# Nanobody edits against a Lactobacillus LytTR protein

An aspartate stands out at this site on the LytTR family DNA-binding domain-containing protein from Lactobacillus. It sits on a strand and offers the starting nanobody both a negative charge and a backbone hydrogen bond. Every structure here, and the direction of every change in binding, comes from computation and has not been checked by measurement.

Target sequence: MIPVKYQDIYSLEVASRETNIYTENQQFSYHDRLSNMKANLPNYFIEASRSAIFNFNYIDHLELLDNWLIDVVLTNNYRIQISRRNIRNLKERLGI

Starting nanobody: EVQLVESGGGLVQAGGSLRLSCVASGITLSNYPMAWYRQPPGNERDWVATILKRGTFYADSVKGRFTVSRDNAKNTLYLQMNSLEPEDTATYYCWDFGNPIWGQGTLVTVSS

In silico complex, binder last:
């Protein structure tokens, strides 16, 4: 069982055979793979890359980088790089 | 329970202005991504504008004419529409990406 409510999760990142779960001010290691957890995440989570998923409710702003890349900055100041293959999905999810 | 209620629509002449409001209850809008969409008669819903905690984005068709904003004290999202054109005629909806429930919308009719 995940030790926090989904709505309090800012991001999830791959860490070896575990998943790091980040909240506003804390980090937890969870003994499951991100790929397995992905199916159970509420629809307000967006895949950033094969190794990272984030909660779009906590987007502070987007940073447009060279070569049409995008970073998402969350309200806890954590920065998430969006992989090229996920940029279209990010734009579609935010309506942009 | 989250509720979003749009208002401020009406009949306006081309070139005119109108301000739409979206009042939320059950959530605090100040930090959450929000959007305006519109559905022209007989057509699909189209994206109009998105507001993040910091940053706004607009569809090309409304850029420079429409401004999205929010008033945290009133828990209200606004859409200021200037230089209205007949093709802006639509039912306008606000949208909470975290609680994807459509309200009744507010009808805007722009006459020539």
């Amino acid at each position: 069982m995940i030790p926090v409510k989904y709505q309090d999760i800012y991001s999830l990142e791959v860490a070896s055979r575990e998943t790091n779960i980040y909240t506003e001010n804390q980090q937890f290691s969870y003994h499951d793979r991100l790929s397995n957890m992905k199916a159970n995440l509420p629809n307000y989570f967006i895949e950033a890359s094969r190794s990272a998923i984030f909660n779009f409710n906590y987007i502070d702003h987007l940073e447009l980088l060279d070569n049409w890349l995008i970073d998402v900055v969350l309200t806890n100041n954590y920065r998430i790089q969006i992989s090229r293959r996920n940029i279209r999905n990010l734009k579609e999810r935010l309506g942009i | 329970e989250v509720q979003l209620v749009e208002s401020g629509g009406g009949l306006v002449q081309a070139g005119g202005s109108l301000r739409l409001s979206c009042v939320a209850s059950g959530i605090t809008l100040s930090n959450y991504p929000m959007a305006w969409y519109r559905q022209p008669p007989g057509n699909e819903r189209d994206w109009v504008a998105t507001i993040l905690k910091r940053g706004t984005f607009y569809a090309d068709s409304v850029k420079g004419r429409f401004t999205v904003s929010r008033d945290n004290a009133k828990n209200t999202l606004y859409l200021q529409m200037n230089s209205l054109e007949p093709e802006d005629t639509a039912t306008y909806y606000c949208w909470d990406f975290g609680n994807p429930i459509w309200g009744q919308g507010t009808l805007v009719t722009v006459s020539s």

Numbering is sequential along each chain and follows no antibody scheme. The aspartate is target Asp60, which pairs with binder Arg54 in CDR2. Binder Leu52 and Phe57 lie against target Leu62, while CDR1 rests on target Asn57. In CDR3, binder Phe97 meets target Phe56, Arg93 and Leu94.

Each step edits the template, meaning the best binder so far, and is compared with it.

## Step 1: Leu52→Trp

Leu52→Trp in CDR2 ranks far lower than the template. The leucine fits against target Ile59, His61 and Leu62, whereas the variant cannot be placed reliably on the target. The indole is probably too bulky for this space, and Leu52 stays.

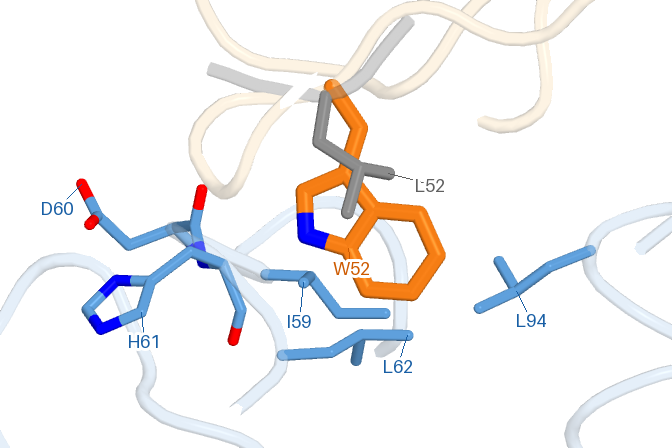
Leu52→Trp laid onto the template's pose, with the old side chain gray, the new one orange, and target residues including Ile59, His61 and Leu62 blue. In every panel, a dashed line is a polar contact in that particular model; the description keeps to bonds found in a majority of the models.

## Step 2: Arg54→Trp

Arg54→Trp in CDR2 is a large predicted loss. Arginine makes a salt bridge and a backbone hydrogen bond with target Asp60, and also hydrogen-bonds to target His61. The variant has no dependable binding geometry, plausibly because tryptophan cannot replace the charge pairing. Arg54 stays.

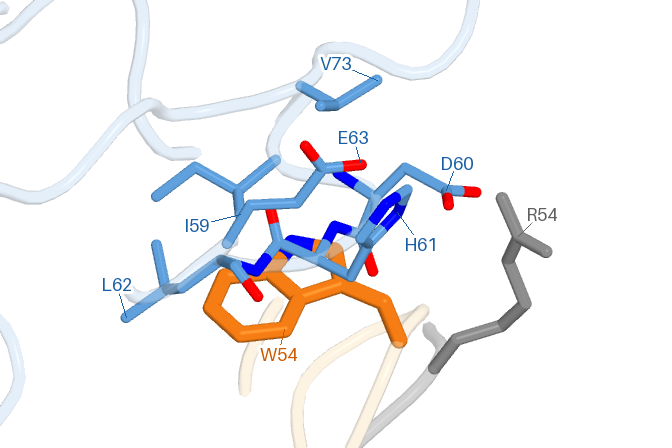
Arg54→Trp overlaid on the template's pose beside target Asp60, His61 and Glu63.

## Step 3: Asn31→Leu and Leu52→Lys

Asn31→Leu in CDR1 with Leu52→Lys in CDR2 scores far below the template. Binder Asn31 only grazes target Asn57 and Ile59, while Leu52 occupies a largely nonpolar patch. The variant's placement is uncertain. Burying lysine's charge is a likely cost, but the edits are not separated, and neither is kept.

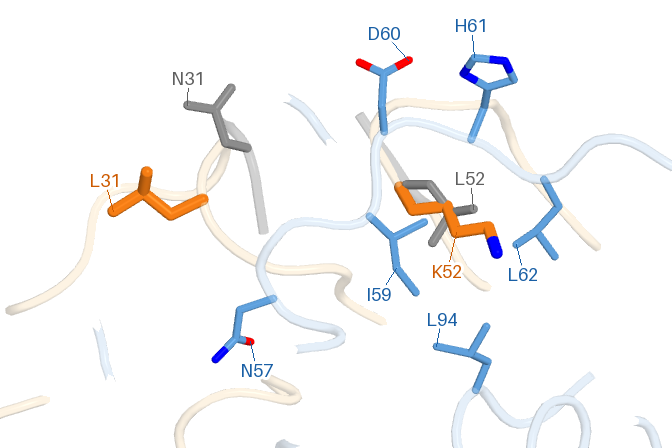
Asn31→Leu and Leu52→Lys laid onto the template's pose near target Asn57, Ile59, His61 and Leu62.

## Step 4: Tyr32→Trp and Phe97→Trp

Together, Tyr32→Trp in CDR1 and Phe97→Trp in CDR3 are expected to hurt. Binder Trp32 loses most of the tyrosine's contact with target Asn57. Binder Trp97 still meets target Phe56, Arg93 and Leu94, and adds a hydrogen bond to the Arg93 backbone. That bond apparently fails to offset the cost of the larger rings, and both edits are dropped.

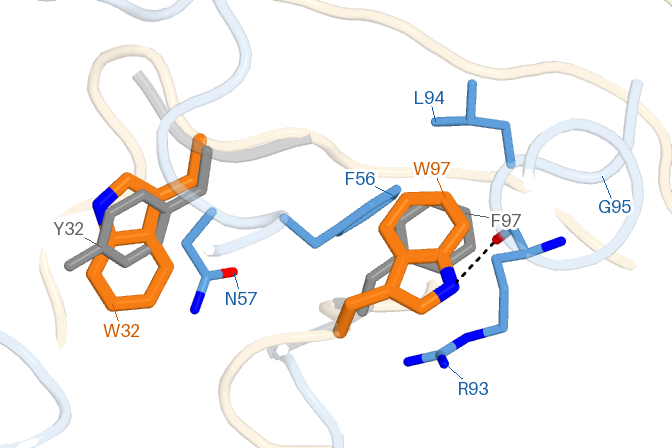
Tyr32→Trp and Phe97→Trp with target Phe56, Asn57, Arg93 and Leu94.

## Step 5: Tyr32→Trp and Lys53→Pro

Tyr32→Trp paired with Lys53→Pro in CDR2 ranks about level with the template, which stays. Here binder Trp32 holds its contact with target Asn57, and Pro53 rests on target Asp60 as the lysine does. This hints that Trp97 is the burden in step 4, although proline could be masking a cost of Trp32.

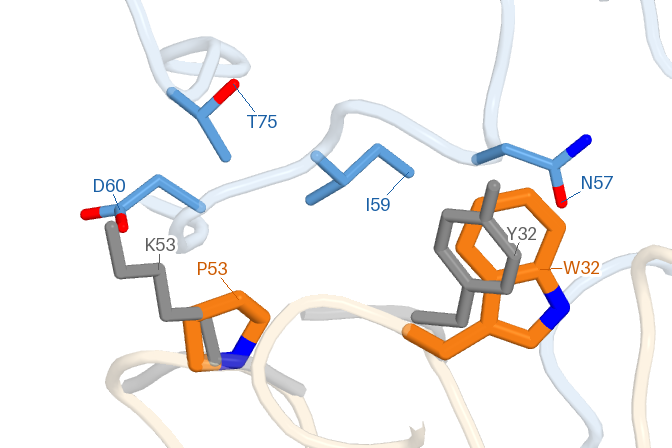
Tyr32→Trp and Lys53→Pro with target Asn57, Ile59 and Asp60.

## Step 6: Gly98→Ser

Gly98→Ser in CDR3 is a predicted gain. Glycine only brushes target Phe56 and Asn57, while serine hydrogen-bonds to Asn57. A small hydroxyl seems well suited to reach this amide without crowding its neighbours. Ser98 joins the template.

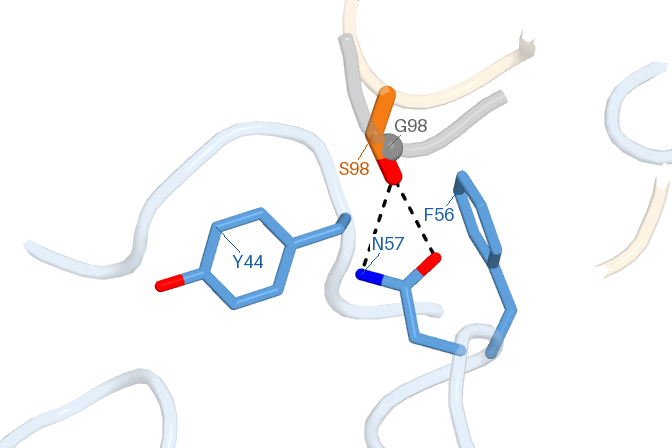
Gly98→Ser with target Tyr44, Phe56 and Asn57.

## Step 7: Arg54→Thr and Ser98→Trp

With Arg54→Thr in CDR2 and Ser98→Trp in CDR3, the design ranks far lower. Threonine hydrogen-bonds to target Asp60 but gives up the salt bridge and the contacts with target His61. Tryptophan trades serine's hydrogen bond for packing against target Gln7, Tyr44 and Asn57. Binder Thr50 and Leu52 also lose touch with target Ile96 and Leu62, respectively. The added surface seems a poor exchange for these contacts, though either edit could be responsible. Neither is kept.

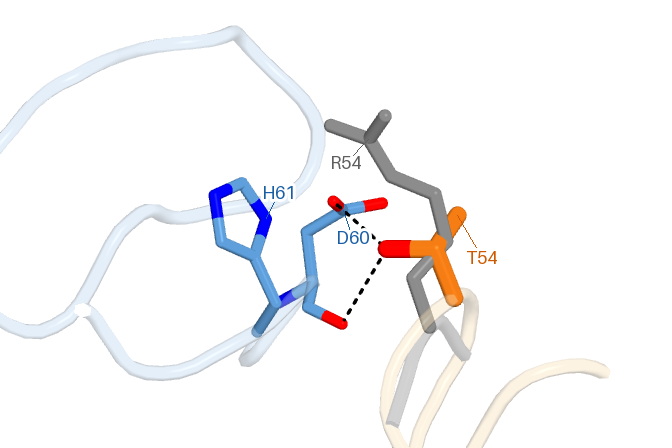
Arg54→Thr with target Asp60 and His61.

## Step 8: Leu29→Phe

Leu29→Phe in CDR1 scores above the template and is carried forward. Neither side chain touches the target consistently, so the contacts do not explain the gain.

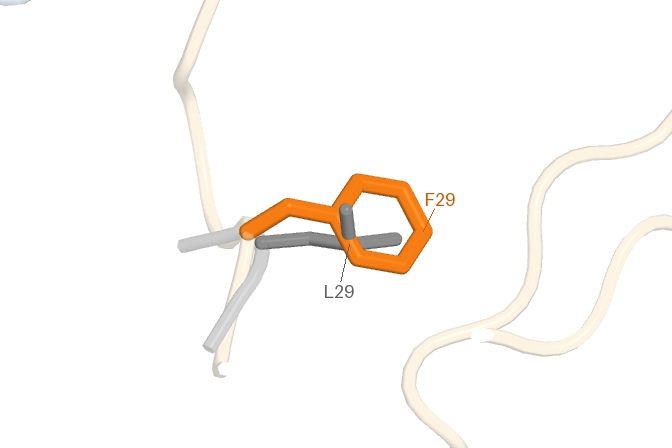
Leu29→Phe, with no target residue near enough to be drawn.

## Step 9: Lys53→Gly

Lys53→Gly in CDR2 leaves the ranking essentially unchanged. In this template, lysine lies against target Asp60 and forms a salt bridge with it. Glycine instead makes backbone hydrogen bonds to target Ile59 and Asp60, and binder Leu52 gains contact with target Ile59, His61 and Leu94. The changes appear to cancel, and the template keeps Lys53.

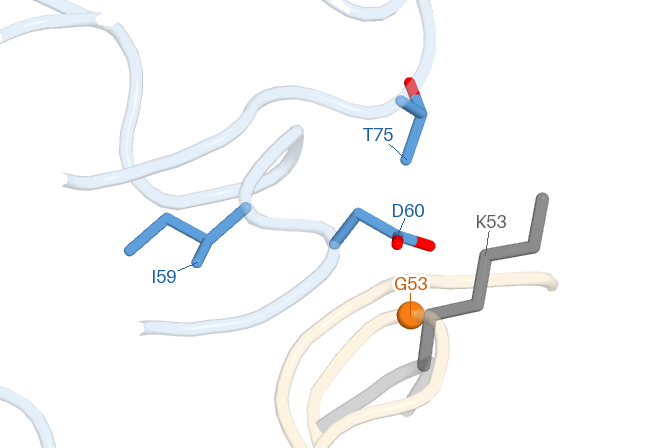
Lys53→Gly with target Ile59, Asp60 and Thr75.

## Step 10: Lys53→Gly and Gly55→Ser

Combining Lys53→Gly and Gly55→Ser in CDR2 is expected to help. Binder Gly53 now only skims target Ile59 and Asp60. Position 55, previously without a steady partner, lies against target His61 and hydrogen-bonds to the target's Leu62 backbone. Binder Phe29 settles onto target Gln7, Tyr44 and Asn57, while binder Tyr32 and Arg54 lose their packing against target Asn57 and Asp60, respectively.

Since Gly53 alone is neutral, the serine probably supplies the gain, at least with that glycine nearby. Both edits enter the template.

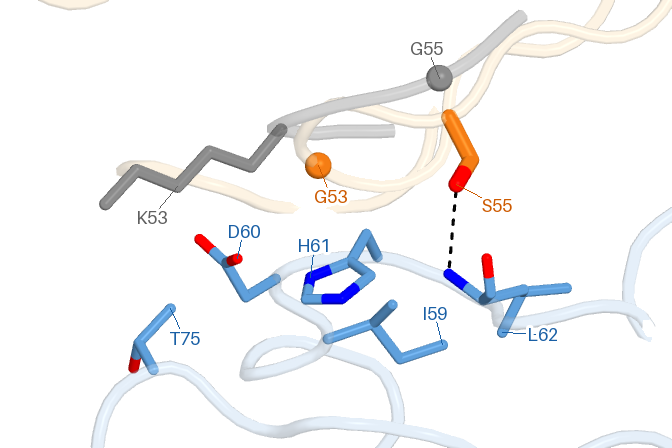
Lys53→Gly and Gly55→Ser with target Ile59, Asp60, His61 and Leu62.

## Step 11: Pro33→Met

Pro33→Met in CDR1 brings a large predicted loss. Proline nestles against target Phe56, Asn57 and Leu94, and the variant finds no convincing fit. A long, flexible side chain may crowd this spot or loosen a loop that proline holds in shape. Pro33 stays.

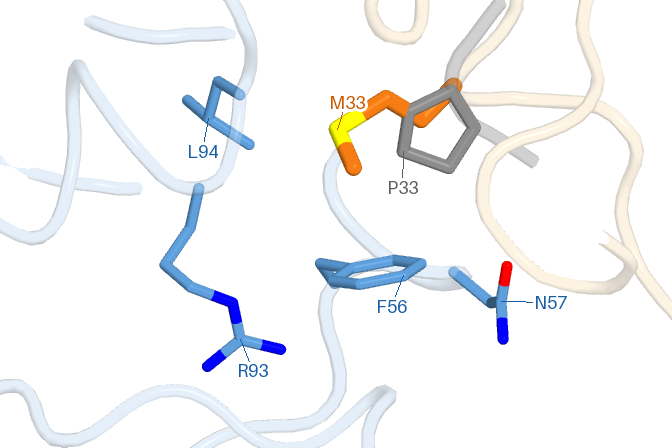
Pro33→Met with target Phe56, Asn57, Arg93 and Leu94.

## Step 12: Phe29→Leu and Ser55→Gly

The double reversion Phe29→Leu and Ser55→Gly ranks lower and is not kept. Leucine lacks the ring's contacts with target Gln7, Tyr44, Asn57 and Tyr58. Glycine exchanges serine's hold on target His61 and Leu62 for a backbone bond to target Asp60. Binder Tyr32 and Leu52 regain some packing, but binder Asn31 and Trp47 lose hydrogen bonds to the target backbone at Ile59 and Gly95. The result agrees with steps 8 and 10 without showing which reversion costs more.

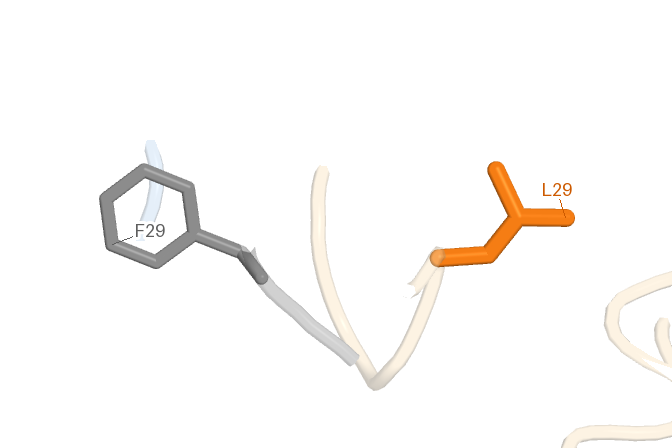
Phe29→Leu with the template laid onto the variant's pose and no target residue close enough to draw.

## Step 13: Phe57→Tyr

Phe57→Tyr in CDR2 scores far below the template. Phenylalanine spans target Leu62 and Ile96, whereas tyrosine keeps only Ile96. Binder Arg54 regains packing against target Asp60, but binder Asn31 loses its bond to target Ile59. The hydroxyl may be unwelcome on this aliphatic surface and displace the ring. The edit is dropped.

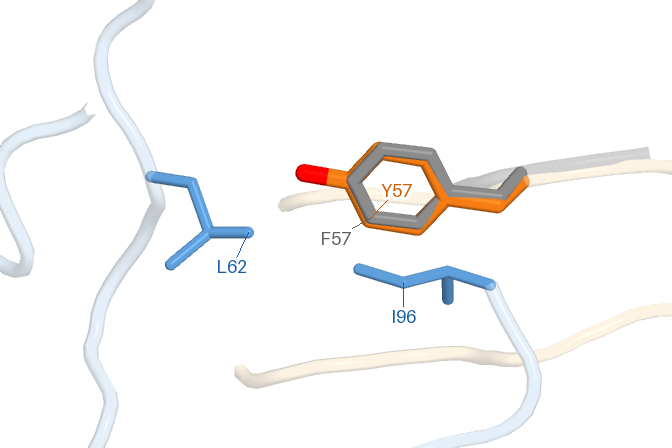
Phe57→Tyr with target Leu62 and Ile96.

## Step 14: Thr50→Ile

Thr50→Ile in CDR2 is expected to hurt. Both side chains touch target Ile96, so the local contact offers no explanation. Elsewhere, binder Phe29 leaves target Gln7, Tyr44 and Asn57, binder Tyr32 returns to that asparagine, and binder Tyr37 bonds to the target's Leu94 backbone. The larger isoleucine may tilt the nanobody. Thr50 stays.

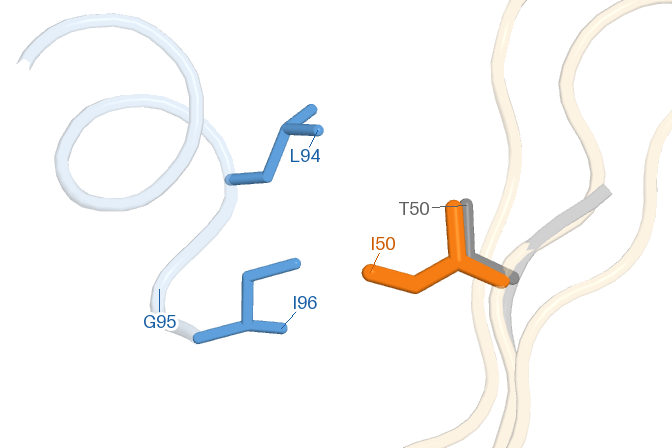
Thr50→Ile with target Leu94, Gly95 and Ile96.

## Step 15: Phe57→Leu

A large predicted loss follows Phe57→Leu in CDR2. Like tyrosine, leucine keeps target Ile96 and loses target Leu62. Binder Phe29 also comes away from its patch, while binder Tyr32, Leu52 and Gly53 pick up contacts. Neither a polar ring nor a smaller hydrophobe substitutes, which suggests that both the shape and the nonpolar character of phenylalanine matter. The template keeps Phe57.

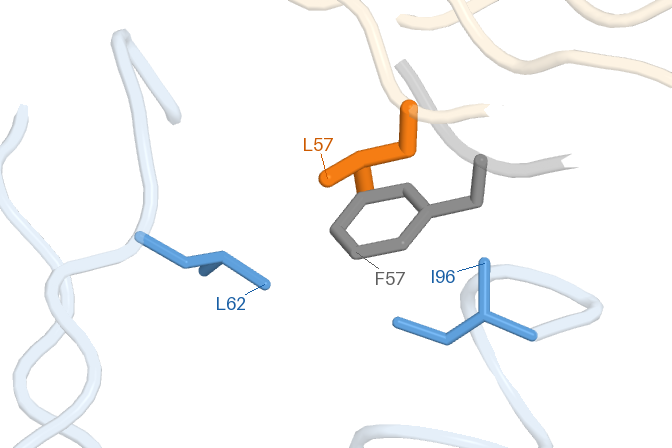
Phe57→Leu with target Leu62 and Ile96.

## Step 16: Ser55→Arg and Phe97→Val

Ser55→Arg in CDR2 with Phe97→Val in CDR3 ranks far lower. In the template, serine engages target His61 and Leu62, and phenylalanine covers target Phe56, Arg93, Leu94 and Gly95. The variant cannot be positioned with confidence. Arginine may be too long, valine too small, or both, and neither is kept.

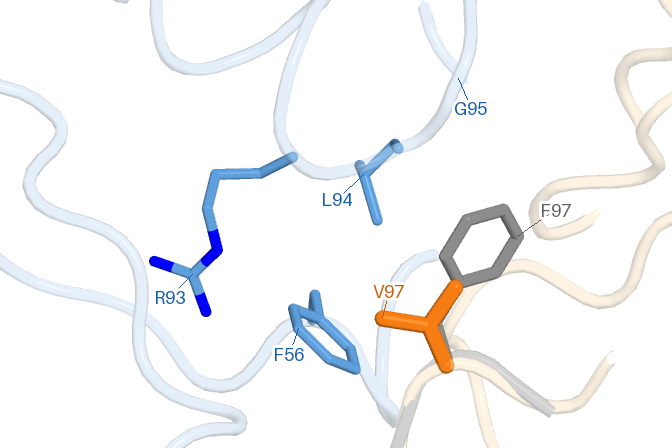
Phe97→Val laid onto the template's pose beside target Phe56, Arg93, Leu94 and Gly95.

## Step 17: Ser55→Ala

Ser55→Ala in CDR2 scores below the template. Alanine still touches target His61, but the hydrogen bond to the target's Leu62 backbone disappears. Binder Asn31 also loses its bond to target Ile59, while binder Arg54 regains packing against target Asp60. Only the hydroxyl is removed, so its hydrogen bond is the likely source of serine's advantage. Ser55 stays.

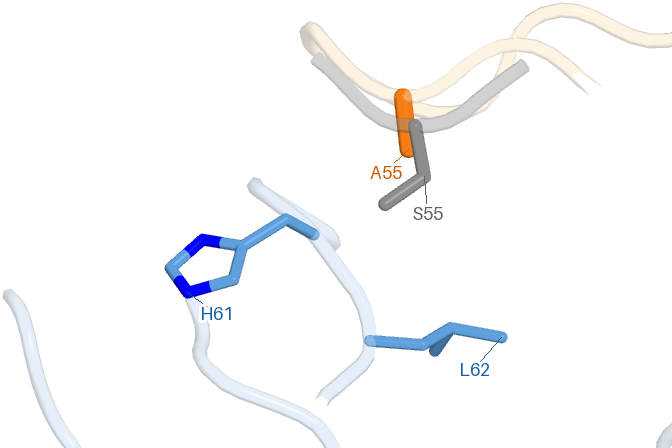
Ser55→Ala with target His61 and Leu62.

## Leu29→Phe, Lys53→Gly, Gly55→Ser and Gly98→Ser together

The best design is the template from step 10, which carries these four edits. It ranks far higher than the starting nanobody, and its interface is predicted with confidence.

Final sequence: EVQLVESGGGLVQAGGSLRLSCVASGITFSNYPMAWYRQPPGNERDWVATILGRSTFYADSVKGRFTVSRDNAKNTLYLQMNSLEPEDTATYYCWDFSNPIWGQGTLVTVSS

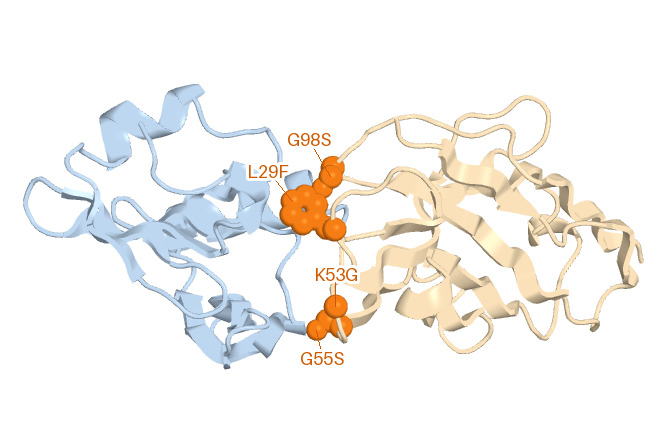
The whole final complex, with the target pale blue, the binder pale orange and the side chains that differ from the start as orange spheres.

## What this target wants from a binder

The predictions favor a closely fitted nonpolar core. Binder Leu52 and Phe57 cover target Leu62 and Ile96, with the small Thr50 alongside, while binder Pro33 and Phe97 cover target Phe56 and Leu94. At the edge, they favor an aromatic ring at binder position 29, modelled against target Gln7, Tyr44, Asn57 and Tyr58.

Around the core, they favor specific polar partners: binder Arg54 for target Asp60 and His61, and small hydroxyl side chains at binder positions 55 and 98 for the target's Leu62 backbone and Asn57. Binder Asn31 and Trp47 add hydrogen bonds to the target backbone. Binder position 53 appears permissive and needs no charge.

On the binder, the predictions argue against bulk at positions 33, 50 and 52, against replacing Arg54, and against even conservative substitutes for Phe57. Lysine at 52, arginine at 55, tryptophan at 98 and a resized side chain at 97 also look unfavorable, though that evidence comes only from paired edits.